# Substitutions in a minibinder against an AhpD family protein

The target was an alkylhydroperoxidase AhpD family core domain-containing protein from Actinomycetes. Its binding site was a mostly helical surface, where a hydrophobic patch lay beside positively charged side chains.

Target sequence: MPSTSRFRIPKAPITGLYGAVMRLYAKRAFGEVPDGAYVYFHHKPLLKAVMGFEGKVAKWNALDPTLKSLAQLAGAGAIGCSWCLDYGYFAARNDGLDLAKISQVPVWRDSDVFEPLERDVLEYAEAMTATPPTVTDWMVDKLLDQLGTAAVVELTQMIAVENMRSRFNSAVGLQSQGYSDVCELPLATSAGQAGEPDTTPPLTVVRSQA

Starting minibinder, 73 residues: GKLSLSEIIFLASILLTIAAFILGHAIKKANGEGTDEELEAEAEEIDEDAKDIFELYPDPFKAFKEDLKEAAQ

Co-folded model of the target and the binder:
């Protein structure tokens, strides 16, 4: 599948032994090299640190996988990282998660497929991602009550990790590269697409003015 | 062992790739391809990369080593 990334940092060649092994792993695990590798290969110590951290992140298991996926996709959508949404749908499919639910995350306020706890997680992810953040004591207390401390800590950290991923990937111009094509999902569109001007939704703004 | 055939083949592919880089470096050195500084830097990079690869996936390589010990008897 062709990449749509518009690399703001020129692509580095993927070289050396580490690069050869990374290509081998990516072909086995994903079918193609993630576009971000071409950026990270300008700075191999950073690349190796990020790869090591992501390996640890992948093993965290205190939070329900569906809630984790919803939170990550909400953060990615709010930031506008199309690469992150593309990969997030692919990863959710590979984990056997409910794609009908997952595909509606970018427009979750207008969707009726989410349970109350799932809505609380989506709202929390957006509140953490807002600038400045809009997290309240009540949001956290409600999540603690339903999920317990370890799961809320993991939830919070996963949203922060997704913010880190999504800000980097979008800043350097990464865009969808076709990972989610195997899902055959209609991708819900936020107010704008990565790298394109925003369009203002007219109807709900008019009716919801206070 | 604990590893599937698919995992053994993948780990063997990584080891063969490492061996190919070591051999390729030795051939460059024997042929005089590059300055002494360039060859030393390449050797250091190969060593660091190999170390980081093994540290990234310690559990699969640990199980692979144990399977080899059992097979050797």
């Amino acid at each position: 599948m062709p990449s749509t990334s518009r690399f703001r940092i020129p692509k580095a060649p993927i070289t050396g032994l580490y690069g050869a092994v990374m290509r081998l792993y990516a072909k086995r695990a994903f079918g193609e090299v993630p576009d971000g590798a071409y950026v990270y290969f300008h700075h191999k110590p950073l690349l190796k640190a990020v790869m090591g951290f992501e390996g640890k992140v992948a093993k965290w298991n205190a939070l329900d996988p569906t809630l984790k996926s919803l939170a990550q996709l909400a953060g990615a959508g709010a930031i506008g990282c199309s690469w992150c949404l593309d990969y997030g749908y692919f990863a959710a499919r590979n984990d056997g998660l409910d794609l009908a639910k997952i595909s509606q995350v970018p427009v979750w306020r207008d969707s009726d497929v989410f349970e109350p706890l799932e809505r609380d997680v989506l709202e929390y992810a957006e509140a953490m991602t807002a600038t400045p953040p809009t997290v309240t004591d009540w949001m956290v207390d409600k999540l603690l009550d339903q999920l317990g401390t370890a799961a809320v800590v993991e939830l919070t950290q996963m949203i922060a990790v997704e913010n880190m991923r999504s800000r980097f990937n979008s800043a350097v111009g990464l865009q969808s590269q076709g990972y989610s094509d195997v899902c055959e999902l209609p991708l819900a569109t936020s107010a704008g697409q990565a790298g394109e001007p925003d369009t203002t939704p007219p109807l709900t703004v008019v009716r919801s003015q206070a | 062992g604990k590893l599937s055939l698919s995992e053994i083949i993948f780990l063997a592919s990584i080891l063969l790739t490492i061996a190919a880089f070591i051999l390729g470096h030795a051939i460059k050195k024997a042929n005089g391809e590059g300055t002494d500084e360039e060859l030393e830097a390449e050797a250091e990079e190969i060593d660091e990369d190999a170390k980081d690869i093994f540290e990234l996936y310690p559990d699969p390589f640990k199980a692979f080593k144990e399977d080899l010990k059992e097979a050797a008897q």

In the starting design, binder helix 1 laid Phe10, Ile14, Ile18 and Phe21 along the target between Gly16 and Arg28. Binder helix 2 supplied the hydrophobic Ile53 and Leu56, together with Glu45, Asp49 and Asp52, which formed salt bridges in the region of target Lys44 and Lys48. In the following loop, binder Tyr57 rested against target Tyr25. All structures and binding effects described here came from computation rather than measurement.

1. The A50E/D52N mutant was expected to bind the target less avidly than the running best, then the starting design. In binder helix 2, Asn52 still lay against target Tyr18 and Lys48, but a hydrogen bond replaced its salt bridge to Lys48. Binder Glu50, like the alanine, only grazed target Leu17. Although binder Glu55 picked up a bridge to Lys48, binder Glu45 and Asp49 lost theirs to target Lys44, and Asp49 lost its hydrogen bond to the Leu17 backbone. A disturbed charge network probably explained the decline, though neither substitution was tested alone. Both were dropped.

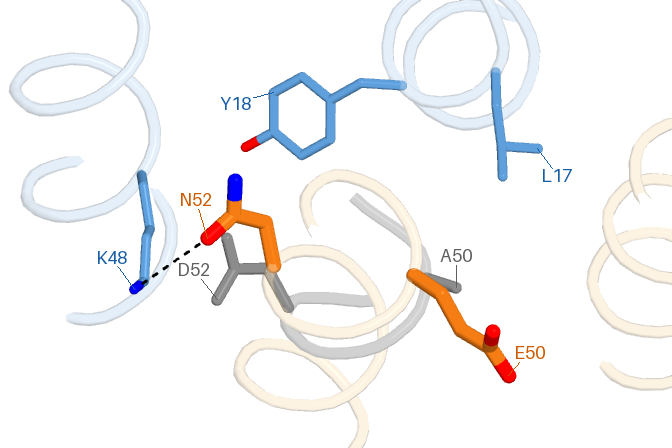
D52N and A50E are shown with target Leu17, Tyr18 and Lys48, with old side chains in gray, new ones in orange and target residues in blue. Throughout, dashed lines are the polar contacts of just the one model drawn; the description keeps to bonds found in a majority of the models.

2. In the F21M variant, predicted recognition of the target was far poorer than in the running best. Phe21, in binder helix 1, had covered target Gly16, Leu17 and Ala20, and with methionine the binder could not be placed reliably. A flat, rigid ring may have suited the surface around these small glycine and alanine residues better than a flexible chain. Phe21 stayed.

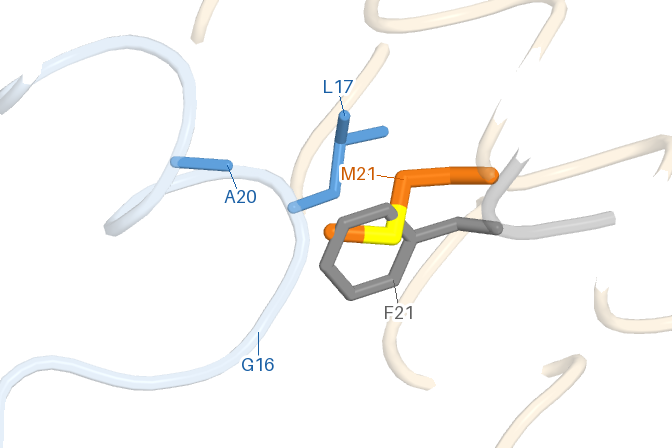
F21M is shown with target Gly16, Leu17 and Ala20.

3. Following A50Y and Y57M, modelled binding was greatly reduced, and the pair was discarded. Binder Ala50 had only brushed target Leu17, while binder Tyr57 had leaned on target Tyr25. No dependable arrangement emerged for the variant. Crowding at position 50 and loss of the ring at 57 were both plausible causes, but could not be separated.

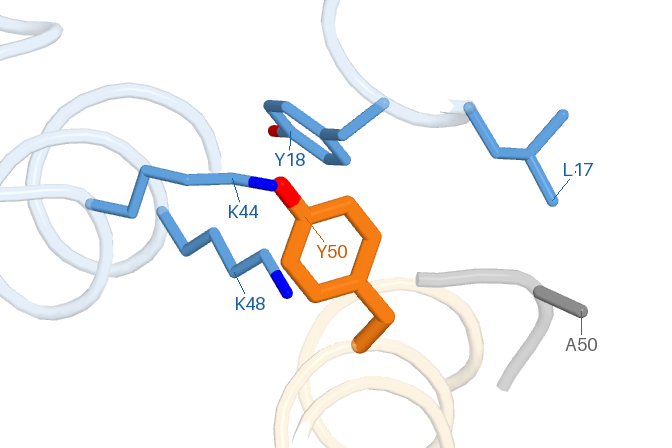
A50Y is shown laid onto the earlier design's pose, with target Leu17, Tyr18, Lys44 and Lys48.

4. The F21Y mutant was predicted to bind about as well as the running best, which stayed in place. Binder Tyr21 kept the ring's contacts with target Gly16, Leu17 and Ala20 and added a hydrogen bond to the Gly16 backbone. Meanwhile, binder Asp49 lost its bond to the Leu17 backbone. The gain and loss may have offset each other, while the retained ring probably preserved the fit.

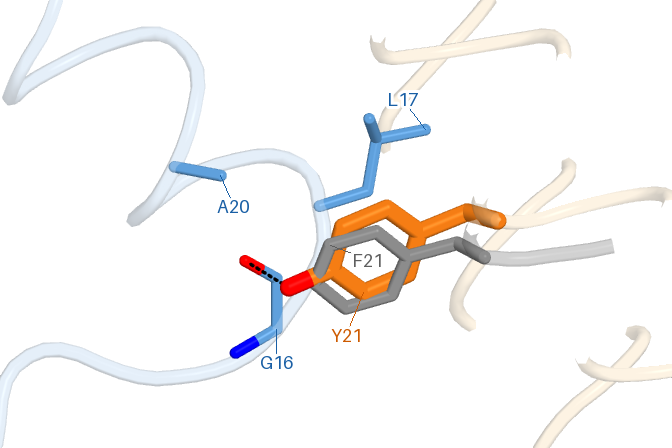
F21Y is shown with target Gly16, Leu17 and Ala20.

5. In the F21Y/K65G variant, computed recognition was roughly equal to that of the running best. Binder Tyr21 behaved as before, with the same exchange of hydrogen bonds, and binder Ser6 gained a backbone hydrogen bond to target Arg28. Position 65, in binder helix 3, had no lasting target contact as lysine or glycine. Neither substitution was kept.

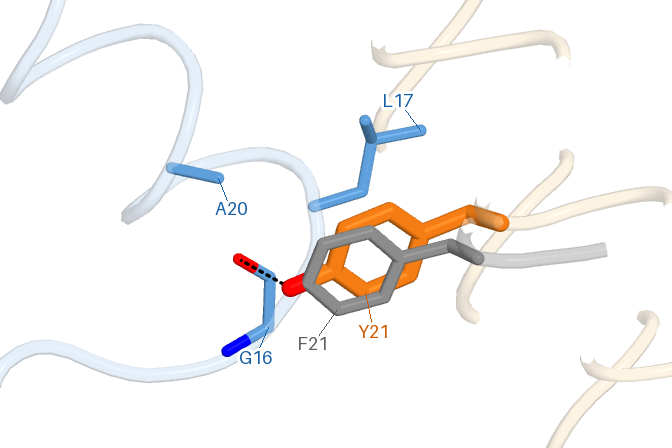
F21Y is shown beside target Gly16, Leu17 and Ala20.

6. Following I53P, predicted binding fell sharply. Ile53, in binder helix 2, had nestled against target Leu17, Tyr18 and Val21, whereas the proline variant had no trustworthy placement. Proline lacks the backbone NH used in helical hydrogen bonding, so it likely distorted the helix as well as removing hydrophobic contact. Ile53 was retained.

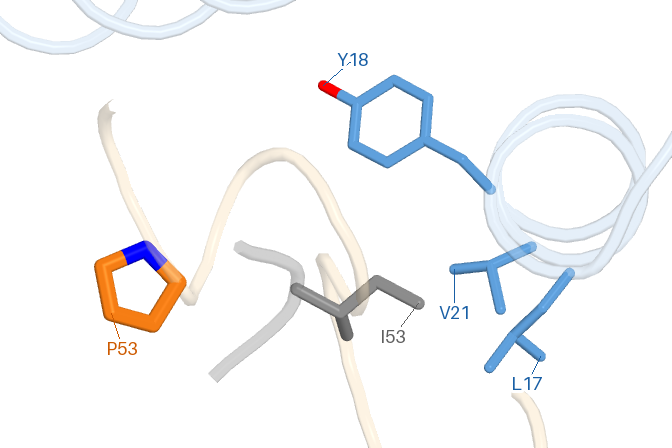
I53P is shown laid onto the earlier design's pose, with target Leu17, Tyr18 and Val21.

7. The G1S/Y57F mutant was expected to bind more avidly than the running best, and replaced it. Binder Phe57 met target Tyr25 as the tyrosine had, and the binder's first residue still made no persistent contact. Elsewhere, Asp59 in binder helix 3 gained a salt bridge to target Lys59. Removing the hydroxyl may have let this region settle differently, but the credit belonged to the pair, and both were carried forward.

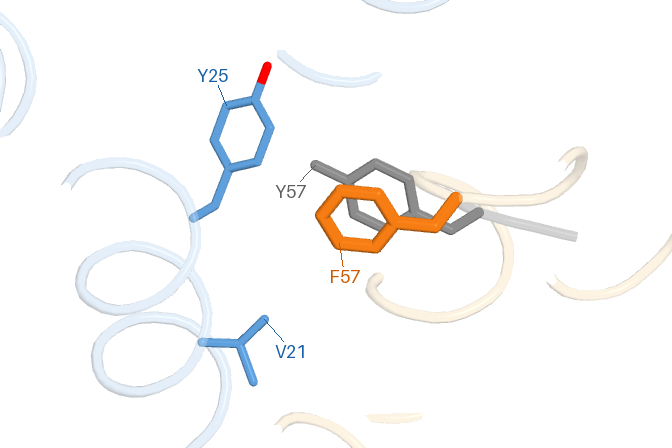
Y57F is shown with target Val21 and Tyr25.

8. In the I14F variant, modelled recognition was poorer than in the new running best. Ile14, in binder helix 1, had touched target Val21, and phenylalanine also reached target Leu24. Binder Ser13 and Thr17 gained contacts with Leu24 and Val21, respectively, but binder Phe10 lost Leu24. The larger ring apparently rearranged a good fit, a reminder that extra contacts need not help. Ile14 stayed.

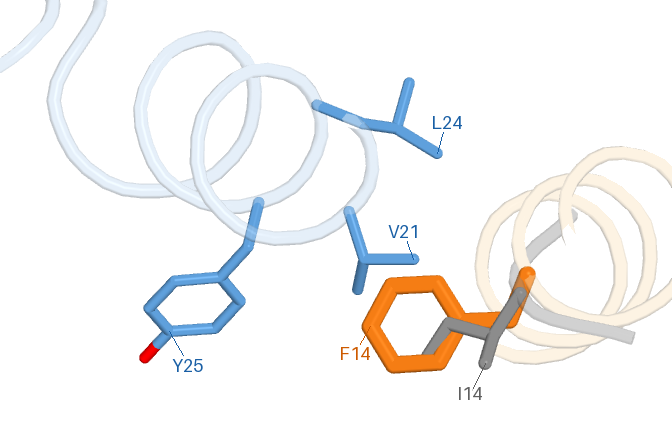
I14F is shown with target Val21, Leu24 and Tyr25.

9. Following F21L and I53M, computed binding was much weaker, and neither was adopted. Binder Phe21 and Ile53 had both gripped target Leu17, from different helices, and the variant's position on the target was uncertain. Both replacements were hydrophobic, suggesting that shape mattered at one or both positions.

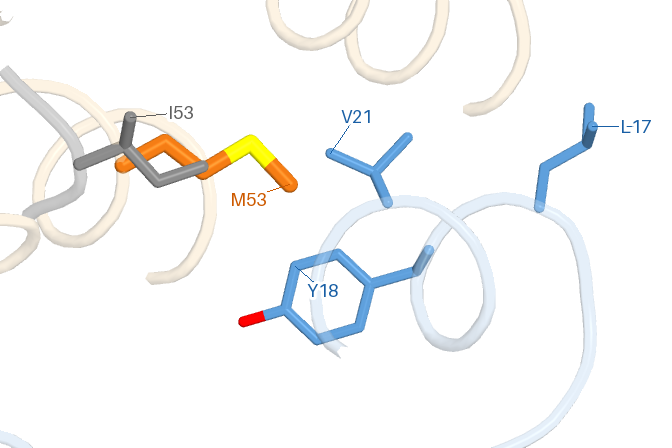
I53M is shown with target Leu17, Tyr18 and Val21.

10. The T17Y/F21V mutant was predicted to bind far less avidly than the running best, and was set aside. Binder Thr17 had skimmed target Leu17, Ala20, Val21 and Leu24, one helical turn from binder Phe21. The variant yielded no convincing complex. Tyrosine may have been too bulky, or valine too small to replace the ring, or both.

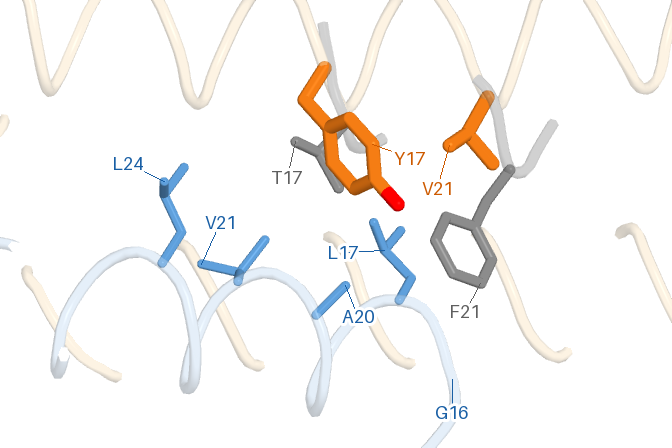
T17Y and F21V are shown with target Gly16, Leu17, Ala20, Val21 and Leu24.

11. In the P60E variant, predicted recognition was greatly improved over the running best. Pro60, in binder helix 3, had made no stable target contact, whereas Glu60 formed a salt bridge with target Lys59, alongside binder Asp59. The added negative charge next to this lysine probably drove the gain, although removing proline may also have helped the local backbone. This design became the running best.

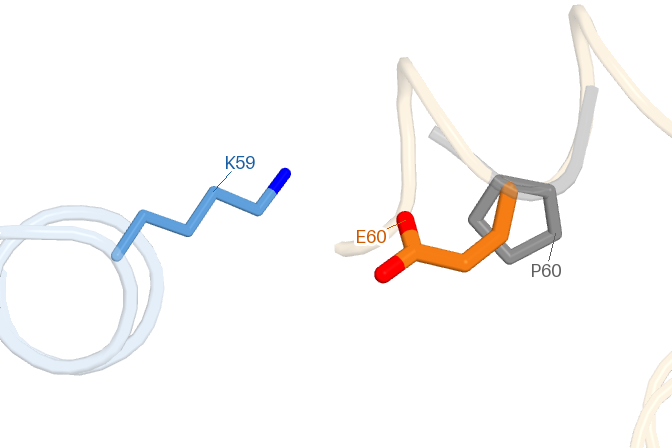
P60E is shown with target Lys59.

12. Following L16I and E48D, modelled binding was essentially unaltered. Position 16, in binder helix 1, did not engage the target in either form, and position 48, in helix 2, only grazed target Lys48 with either acid. These conservative substitutions left the interface chemistry much as it was, and were not kept.

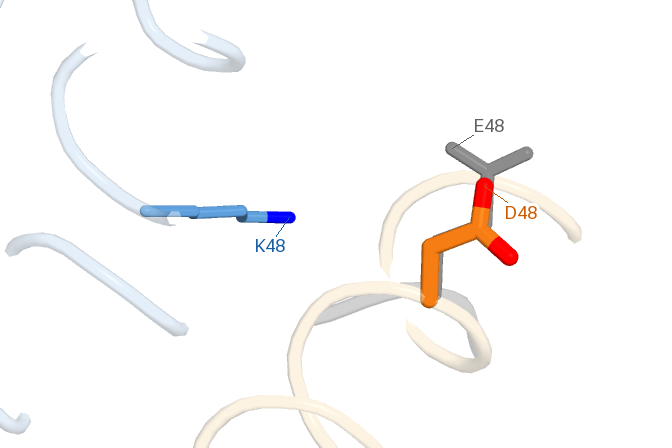
E48D is shown with target Lys48.

13. The I8K mutant was expected to bind much as the running best did. Neither isoleucine nor lysine at this position in binder helix 1 held a target contact, so the added charge presumably lay too far away to matter. The running best stood.

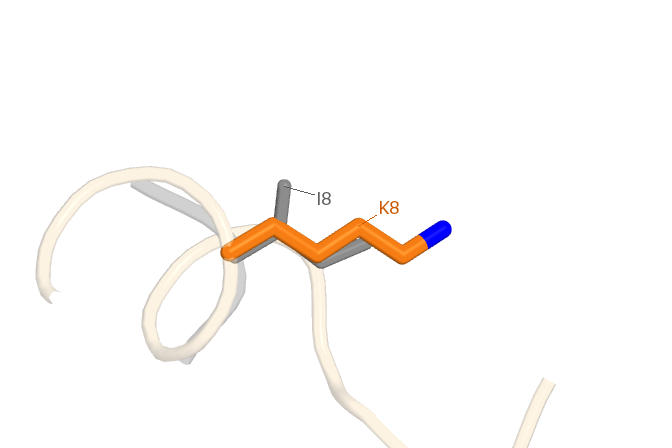
I8K is shown, with no target residue close enough to be drawn.

14. In the A63L variant, computed recognition was about equal to that of the running best. Position 63, in binder helix 3, remained outside the interface, where a larger hydrophobic side chain apparently found no target surface to cover. Ala63 was retained.

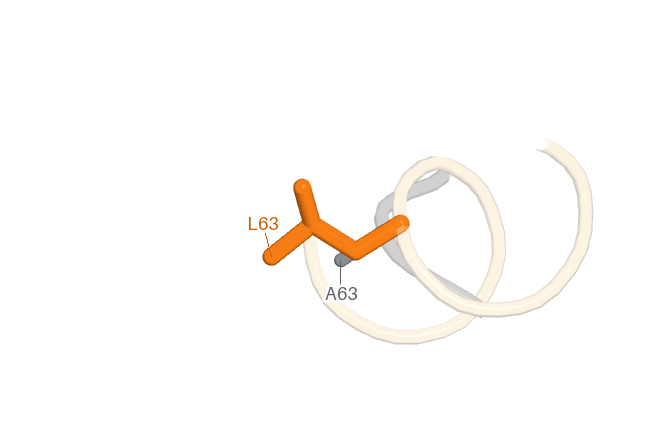
A63L is shown, with no target residue near enough to appear.

15. Following I27E, predicted binding was practically unchanged. Neither side chain at this position in binder helix 1 made a lasting target contact, and the substitution was dropped. The contrast with P60E suggested that an added acid needed a positive partner within reach.

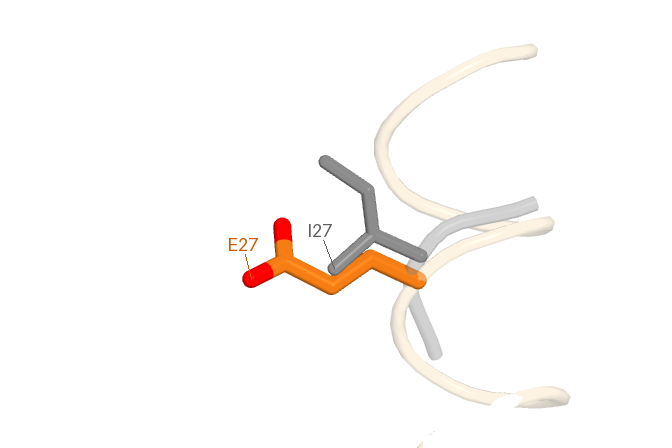
I27E is shown, with the target too distant to be drawn.

16. The F10M/F57M mutant was expected to bind far less avidly than the running best, and was rejected. Binder Met10 kept the phenylalanine's contacts with target Tyr25 and Arg28 but lost Leu24, while binder Met57 let go of Tyr25. New contacts from binder Ser13 to target Leu24 and binder Thr17 to target Val21 did not compensate. Loss of aromatic packing around Tyr25 was a likely cause, though each substitution's share was unknown.

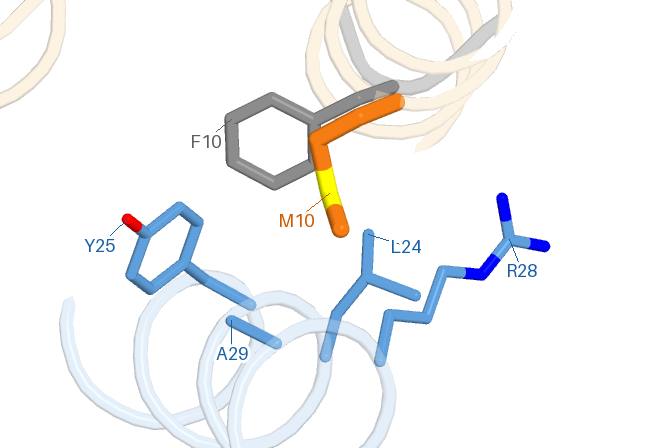
F10M is shown with target Leu24, Tyr25, Arg28 and Ala29.

The best design overall was design 11, which carried G1S, Y57F and P60E. It was predicted to bind far better than the start, with a confidently modelled interface.

Final sequence: SKLSLSEIIFLASILLTIAAFILGHAIKKANGEGTDEELEAEAEEIDEDAKDIFELFPDEFKAFKEDLKEAAQ

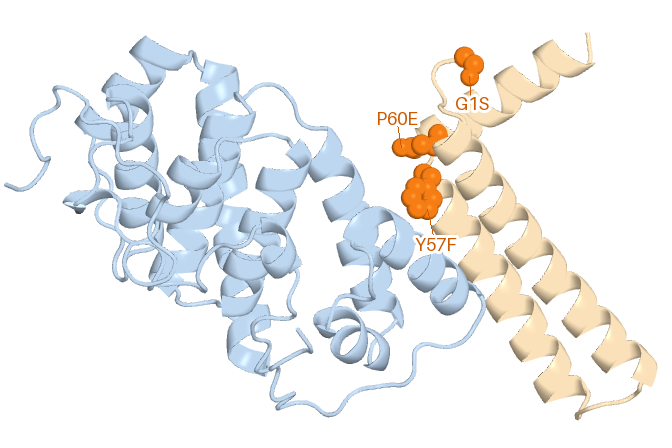
The whole final complex is shown with the target in pale blue, the binder in pale orange and side chains that differ from the start as orange spheres.

The predictions favored a binder with a closely fitted hydrophobic face. This meant an aromatic ring at binder position 21, phenylalanine or tyrosine, over target Gly16, Leu17 and Ala20, and isoleucines at binder positions 14 and 53 against target Val21. Binder Phe10 and Phe57 were favored around target Tyr25, although that evidence came only from paired substitutions. Binder Ile18 and Leu56 completed the face but were never varied.

The predictions also favored acids within reach of the target's lysines: binder Glu45, Asp49 and Asp52 near Lys44 and Lys48, and binder Asp59 and especially Glu60 near Lys59. They disfavored replacing interface rings with nonaromatic side chains, enlarging binder position 14 to phenylalanine, putting proline at 53, and disturbing the salt bridges of helix 2. Substitutions confined to positions away from the interface made little predicted difference.